The target is a DUF3847 domain-containing protein from Bacillota.

Target sequence: MDKRQELLEKLDILVQEIEKAKKIVDDEKKQYLNNYENRIEVIIKKLREGTLPTFKGGLIGTMRGISEYDTLASIKELYDAASDVDLFYIKECQKW

Starting nanobody (VHH), numbered sequentially along the chain: EVQLVESGGGLVQAGGSLRLSCVASGITLSGSMLAWYRQPPGNERDWVATILGDKTVYADSVKGRFTVSRDNAKNTLYLQMNSLEPEDTATYYCWDADDNIWGQGTLVTVSS

Computed backbone of the complex, before any changes:
Amino acid sequence: MDKRQELLEKLDILVQEIEKAKKIVDDEKKQYLNNYENRIEVIIKKLREGTLPTFKGGLIGTMRGISEYDTLASIKELYDAASDVDLFYIKECQKW
Amino acid sequence: EVQLVESGGGLVQAGGSLRLSCVASGITLSGSMLAWYRQPPGNERDWVATILGDKTVYADSVKGRFTVSRDNAKNTLYLQMNSLEPEDTATYYCWDADDNIWGQGTLVTVSS
């Protein structure tokens, strides 16, 4: 129960960092981040509803999602927010 | 072809140490979310540790005893296991979470 709320809080921070990143990147990367944010919002909705399936690995695929563009990988707060979600998920959320 | 191959398992006395290796071919490990899992006899696979970039996390049962590291020049993931206990007996697997690729496993037996 506490773990579900903690995961939601980390996802909220990630959405905030995505919104900040969208303001400083070019249109191609902004569109990429819009799509990424949309996937995260679906995850948030399913998590609140209790319908999110259990995944064995990372929840959001930090390296594949952020490292595709060097510019995005260099935004430390965005990278940290994304990696915090996946590392927390694999450690705490695979058995809830 | 993409492969992960574990090695370094064996029989060890309680309190001993082992270092497991996972060598990758066909992919570059440096940009991946990589994990170690273990499957005790008769049980499901349990998560042990994950490395993502320079960040590491460990299951509570192994924290302080096990260390994950990566050698990018050798494209190899390591698990250093210290202060081994009989409960650590399992087949150990490396896993590339980004590509969903598992190794074949290496057996670790810890005798009392």

All structures and effects described here come from a model's predictions of the interface, not from measurement.

The first round swaps Lys55 to Asn in the binder's CDR2. The reference, meaning the best design so far, is the starting nanobody. The model cannot place it reliably on the target, so Lys55 has no assignable contacts. The swap is predicted to be deleterious and is dropped. The variant has no reliable placement either, and contacts cannot explain why a shorter, uncharged side chain does worse.

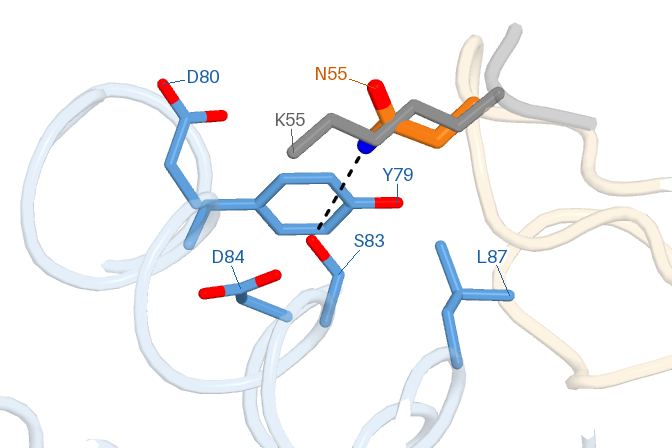
Binder Lys55 (gray) to Asn (orange), with target Tyr79, Asp80, Ser83, Asp84 and Leu87 in blue. These views use one predicted model apiece and draw its polar contacts as dashes; the text goes by what most predictions agree on, which may be fewer bonds.

Round 2 changes Leu52 to Tyr, at another CDR2 position without defined partners. By the model, this variant is less likely to bind, so leucine stays. Trading an aliphatic side chain for a larger aromatic one leaves the binding mode unresolved.

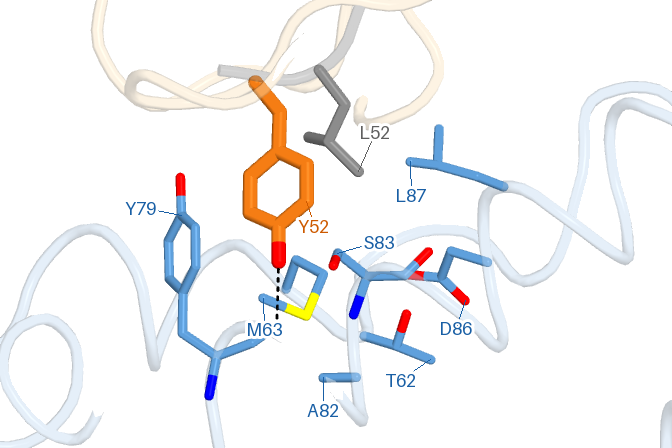
Binder Leu52 to Tyr, with target residues including Met63, Tyr79, Ser83 and Leu87.

Round 3 tries Thr50 to Ile in CDR2, where the threonine's contacts are likewise unknown. The prediction is neutral, and the reference stands. Isoleucine keeps the beta branch and gives up the hydroxyl, but no dependable complex emerges.

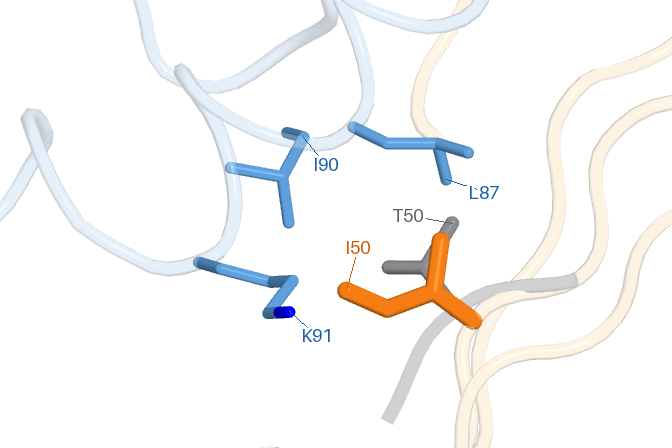
Binder Thr50 to Ile, with target Leu87, Ile90 and Lys91.

Round 4 pairs Met33 to Asn in CDR1 with Lys55 to Ser in CDR2. Neither original residue has an established partner. Together the swaps are predicted to be deleterious, and both are discarded. Each replaces a long side chain with a short polar one, but the placement remains uncertain and their effects cannot be separated.

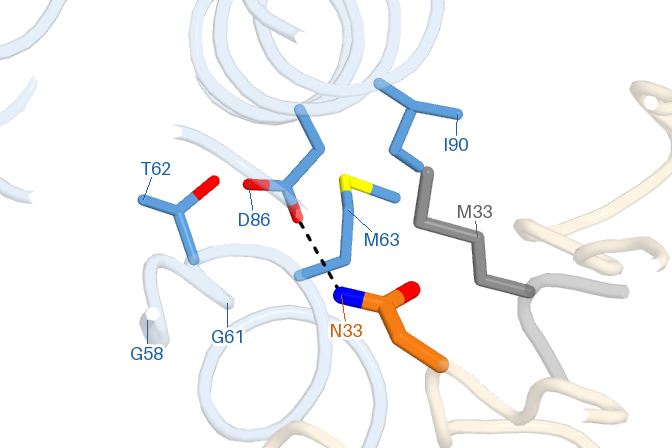
Binder Met33 to Asn, with target residues including Gly61, Met63, Asp86 and Ile90.

In round 5 the swap is Gly53 to Ala, adding a methyl group at a CDR2 position with no known contacts. The model finds the variant less likely to bind, and it is set aside. There is no trustworthy interface from which to read a cause.

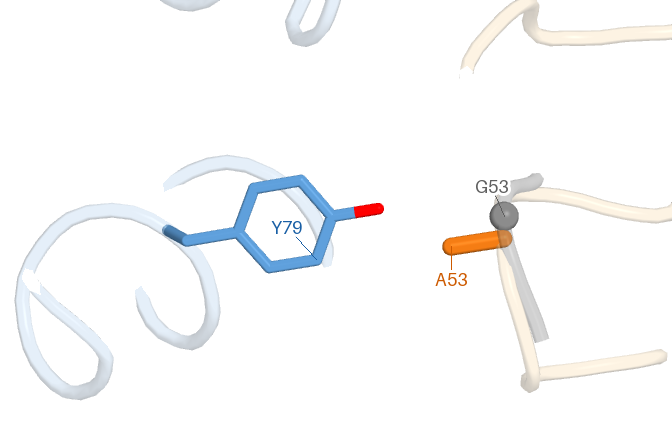
Binder Gly53 to Ala, with target Tyr79.

Round 6 takes binder Leu52, still without defined partners, to Ile. This is predicted to be deleterious, so the reference is unchanged. The two side chains differ only in where they branch. Shape may therefore matter here, although the variant has no settled position in which to check that idea.

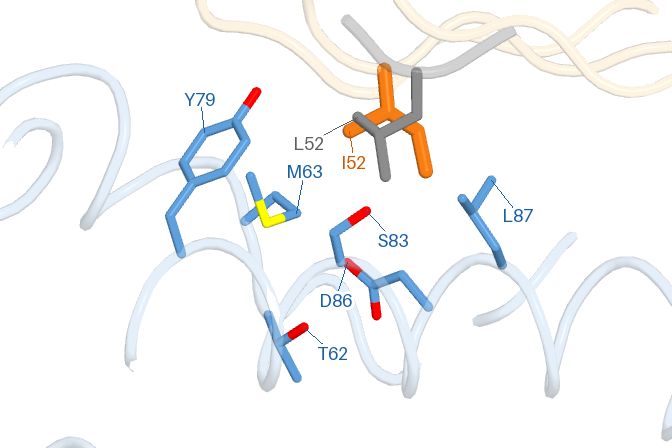
Binder Leu52 to Ile, with target residues including Met63, Ser83, Asp86 and Leu87.

Round 7 combines Leu52 to Ile with Gly31 to Ser in CDR1, where the glycine also lacks assignable contacts. The pair is less likely to bind, by the model, and is not kept. Docking is still ambiguous, and the serine evidently does not make up for the isoleucine.

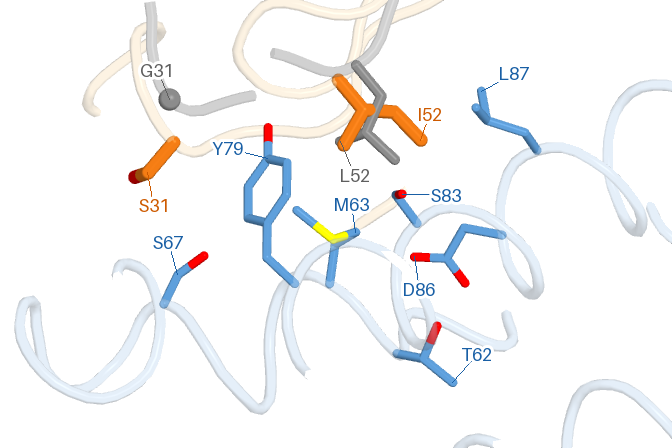
Binder Leu52 to Ile and Gly31 to Ser, with target residues including Met63, Ser67, Ser83 and Leu87.

Round 8 swaps binder Lys55, whose partners remain undefined, to Trp. The predicted effect is deleterious, and lysine stays. The indole brings no reliable contacts. Since an amide and a large aromatic both do worse here, the lysine's charge or flexible reach may be useful.

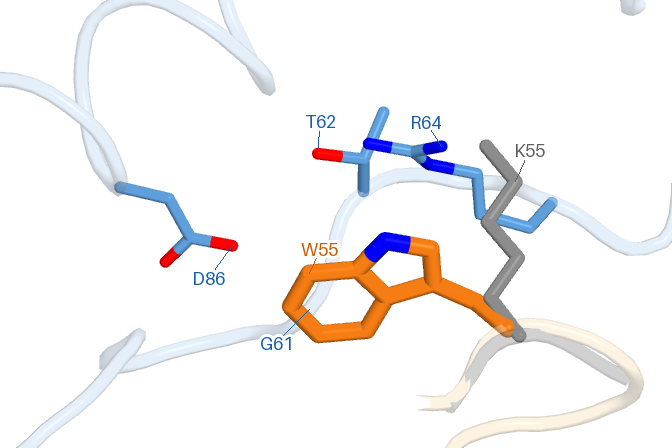
Binder Lys55 to Trp, with the old binder laid onto the new pose and target Gly61, Thr62, Arg64 and Asp86 drawn.

Round 9 joins Leu52 to Tyr with Ala97 to Gly in CDR3, again with no contacts known for the old residues. The model rates the combination less likely to bind, and it is dropped. The complex stays ill defined, and any flexibility the glycine adds seems insufficient to offset tyrosine at position 52.

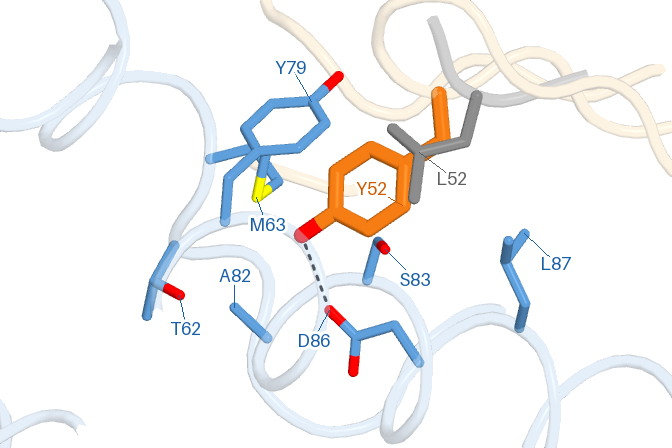
Binder Leu52 to Tyr, with target residues including Thr62, Met63, Ala82 and Asp86.

Round 10 changes Gly53 to Tyr, putting an aromatic ring where CDR2 has neither a side chain nor a known partner. The swap is predicted to be strongly beneficial, and this design becomes the reference. The nanobody now takes a well-defined position, with Tyr53 resting against target Met63 and Tyr79. Methionine and tyrosine both make good surfaces for an aromatic ring, so Tyr53 probably anchors the loop on a patch that glycine and alanine are too small to cover.

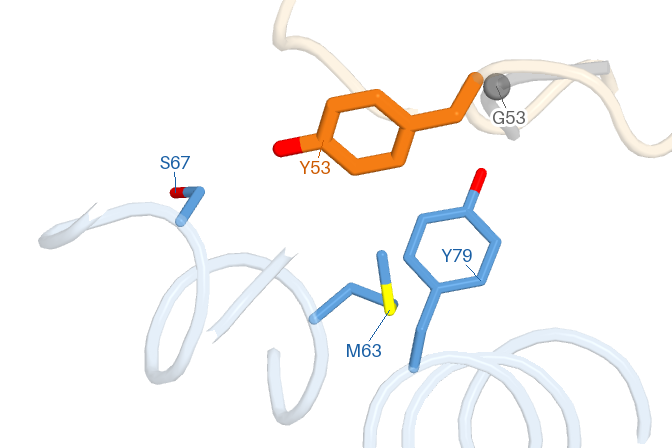
Binder Gly53 to Tyr, with target Met63, Ser67 and Tyr79.

Round 11 tests Ala35 to Leu in CDR1. In the reference, the alanine only grazes target Ile90. By the model, the variant is less likely to bind, so alanine is retained. Leu35 lies against target Phe55, and the backbone of binder Gly31 gains a hydrogen bond to target Arg64. These added contacts do not explain the decline, though the bulkier leucine may crowd its neighbours.

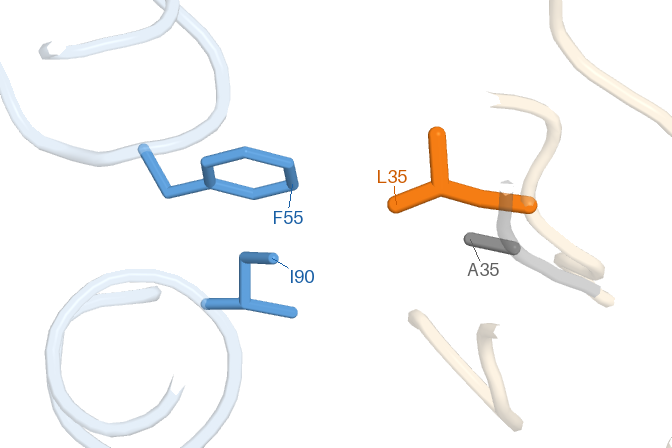
Binder Ala35 to Leu, with target Phe55 and Ile90.

Round 12 makes two CDR2 swaps, Leu52 to Val and Asp54 to Leu. Leu52 nestles among target Met63, Ser83 and Leu87, while Asp54 both touches and hydrogen-bonds to target Tyr79. The pair is predicted to be strongly deleterious and is rejected. The model can no longer place the nanobody with confidence. Valine may be too short to fill the space at 52, and a leucine side chain at 54 cannot hydrogen-bond. Either change, or both, could be responsible.

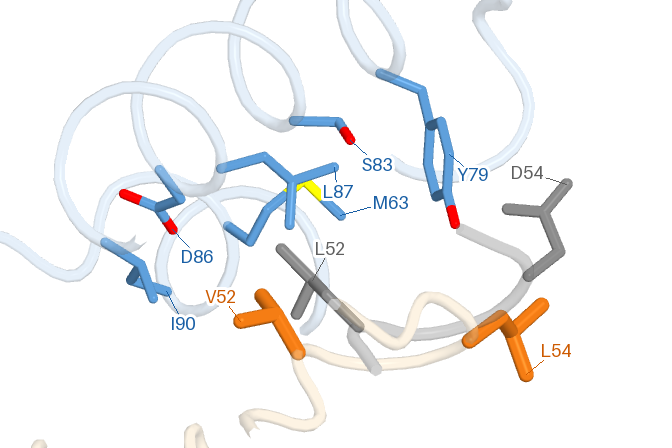
Binder Leu52 to Val and Asp54 to Leu, with target residues including Met63, Tyr79, Ser83 and Leu87.

Round 13 moves to CDR3 with Asp98 to Tyr. The aspartate sits against target Arg64. This variant is more likely to bind, by the model, and takes over as the reference. Tyr98 packs against target Gly61 and Arg64 and hydrogen-bonds to target Asp86. Nearby, binder Asp99 gains a salt bridge with Arg64, while binder Asp54 loses its packing against target Tyr79 but keeps the hydrogen bond. Tyrosine plausibly suits this spot because its ring covers the surface left open by a glycine, and its hydroxyl can donate to a carboxylate that aspartate would repel.

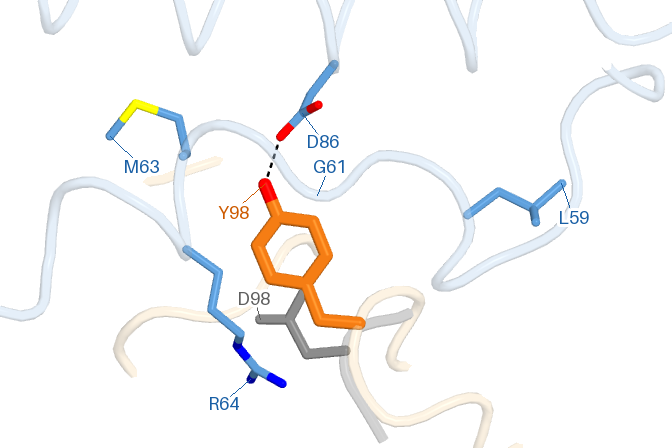
Binder Asp98 to Tyr, with target residues including Gly61, Arg64 and Asp86.

Round 14 combines Asp54 to Pro with Tyr98 to Val. Binder Asp54 hydrogen-bonds to target Tyr79, and Tyr98 engages target Gly61, Arg64 and Asp86. The model finds the result far less likely to bind, and neither swap is carried forward. The defined binding mode disappears. Valine lacks the tyrosine's reach and hydroxyl, while proline removes a hydrogen-bonding side chain and may distort the loop beside binder Tyr53. Their shares of the loss are unknown.

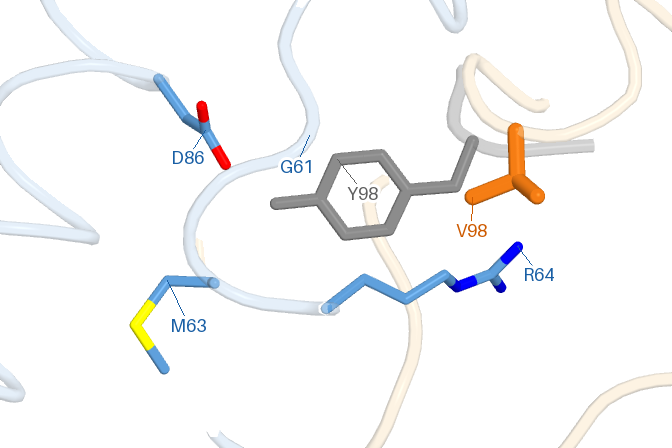
Binder Tyr98 to Val, with the variant laid onto the earlier design's pose and target Gly61, Met63, Arg64 and Asp86 drawn.

Round 15 swaps Gly31 to Arg in CDR1 and Trp95 to Tyr in CDR3. The glycine has no consistent contact, and the tryptophan leans on target Phe55 and Gly57. The pair is predicted to be beneficial, and both swaps enter the reference. Arg31 forms a salt bridge with target Asp70 and a hydrogen bond to the backbone of target Ser67. Tyr95 keeps the contact with Phe55 but not with Gly57. Binder Met33 leaves target Phe55 and picks up Leu87, and binder Tyr37 gains packing against target Gln94. The benefit could come from the new polar contacts or from a closer fit around the smaller ring, and this round cannot tell them apart.

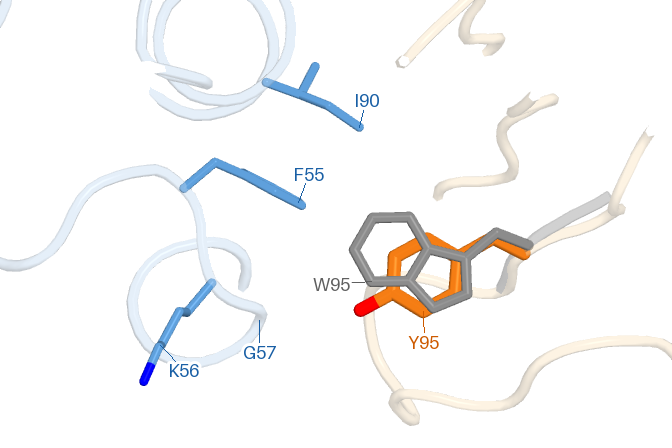
Binder Trp95 to Tyr, with target Phe55, Lys56, Gly57 and Ile90.

Round 16 tries Ser32 to Thr with Lys55 to Arg. Binder Ser32 has no regular partner. Binder Lys55 runs along target Tyr79, Ser83 and Leu87, with a salt bridge to Asp80 and a hydrogen bond to Ser83. By the model, the variant is about as likely to bind, so the reference holds. Thr32 just brushes target Arg64. Arg55 keeps the Ser83 hydrogen bond and the Leu87 packing but pairs with target Asp84 instead. Binder Tyr95 loses its contact with target Phe55, and the backbone of binder Tyr98 loses a hydrogen bond to Arg64. A long, positive side chain at binder position 55 seems able to use either aspartate, which may help explain the tolerance.

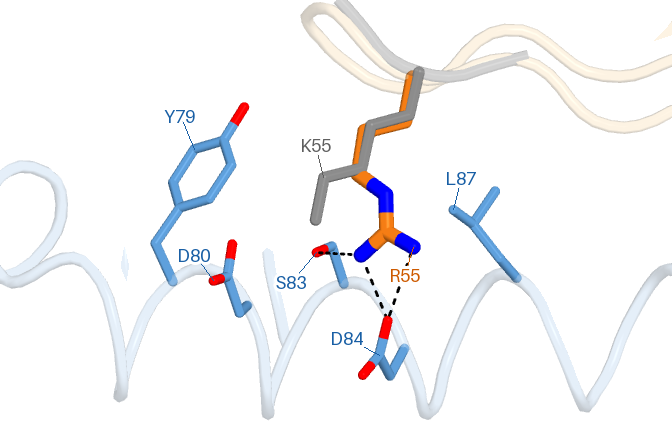
Binder Lys55 to Arg, with target Tyr79, Asp80, Ser83, Asp84 and Leu87.

Round 17 changes binder Arg31 to Gln. The arginine reaches target Asp70 and the backbone of Ser67. The swap is predicted to be neutral, and arginine remains. Gln31 makes no lasting contact, and binder Tyr53 loses its packing against target Tyr79. The salt bridge therefore appears to contribute little. The gain in round 15 may owe more to Tyr95, or to replacing glycine at 31, but no variant tests Tyr95 alone.

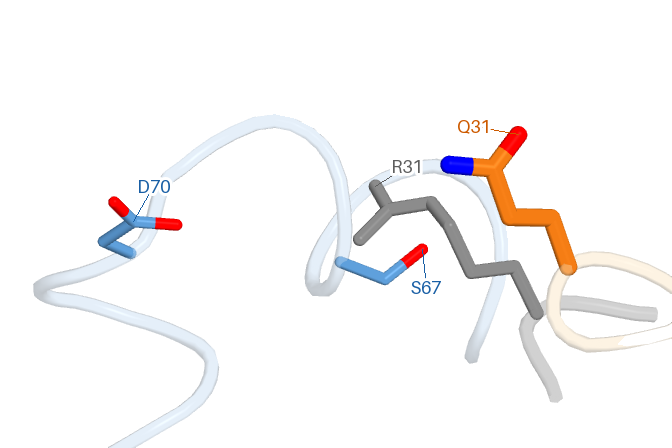
Binder Arg31 to Gln, with target Ser67 and Asp70.

Round 18 pairs Arg31 to Tyr with Tyr53 to Val. In the reference, Arg31 contacts target Ser67 and Asp70, and Tyr53 covers target Met63 and Tyr79. The model makes this variant far less likely to bind, and it is discarded. Tyr31 finds no stable partner, and Val53 touches Tyr79 but not Met63. Binder Tyr98 now meets Met63, while binder Tyr95 comes away from target Phe55. Because losing the arginine's contacts is tolerated in round 17, the missing ring at 53 is the likelier cause, although a penalty from Tyr31 cannot be excluded.

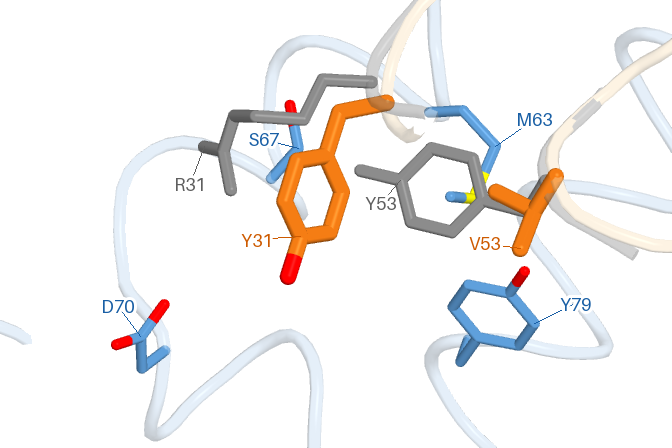
Binder Tyr53 to Val and Arg31 to Tyr, with target Met63, Ser67, Asp70 and Tyr79.

The best design overall is the reference from round 15, carrying Gly31 to Arg, Gly53 to Tyr, Trp95 to Tyr and Asp98 to Tyr. By the model, it is far more likely to bind than the starting nanobody, and its interface is predicted with confidence.

Final sequence: EVQLVESGGGLVQAGGSLRLSCVASGITLSRSMLAWYRQPPGNERDWVATILYDKTVYADSVKGRFTVSRDNAKNTLYLQMNSLEPEDTATYYCYDAYDNIWGQGTLVTVSS

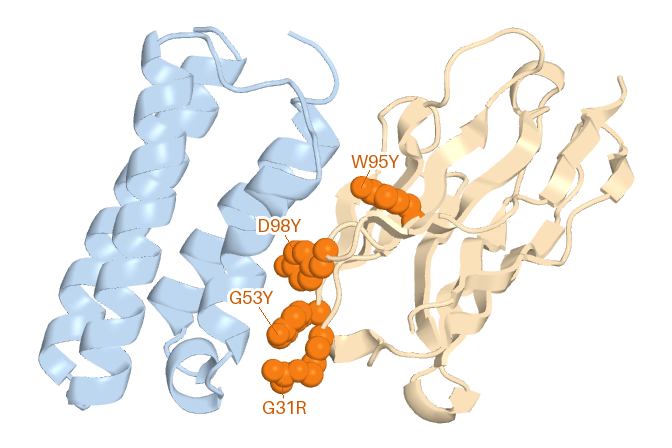
The whole final complex, with the target in pale blue, the binder in pale orange and the side chains that differ from the start as orange spheres.

On this mostly helical site, the predictions favor aromatic packing supported by polar contacts. The clearest preference is for tyrosine at binder position 53, against target Met63 and Tyr79. Next comes tyrosine at 98, which lies on target Arg64 and hydrogen-bonds to Asp86 while binder Asp99 pairs with the arginine. In CDR2, the predictions also favor leucine at 52, among target Met63, Ser83 and Leu87, and a long, positive side chain at 55, near target Asp80 and Asp84. Binder Asp54 is probably worth keeping for its hydrogen bond to target Tyr79, although it is never changed alone. Tyrosine at 95 fits against target Phe55, and position 31 accepts arginine or glutamine about equally.

The rest of the modelled interface uses original residues. Binder Met33, Trp47, Thr50 and Val57 together cover the target surface around Leu87, Ile90 and Lys91. In the framework, Tyr37 hydrogen-bonds to target Gln94, and Glu44 and Asp60 form salt bridges with target Lys95 and Lys91, respectively.

The predictions disfavor small side chains at binder position 53, beta-branched or aromatic replacements at 52, uncharged residues at 55 and the added bulk of leucine at 35. Much of the evidence at 52 and 55 comes from designs with uncertain placement. Leucine or proline at 54 and valine at 98 also look best avoided, though each is seen only as part of a pair predicted to be strongly deleterious.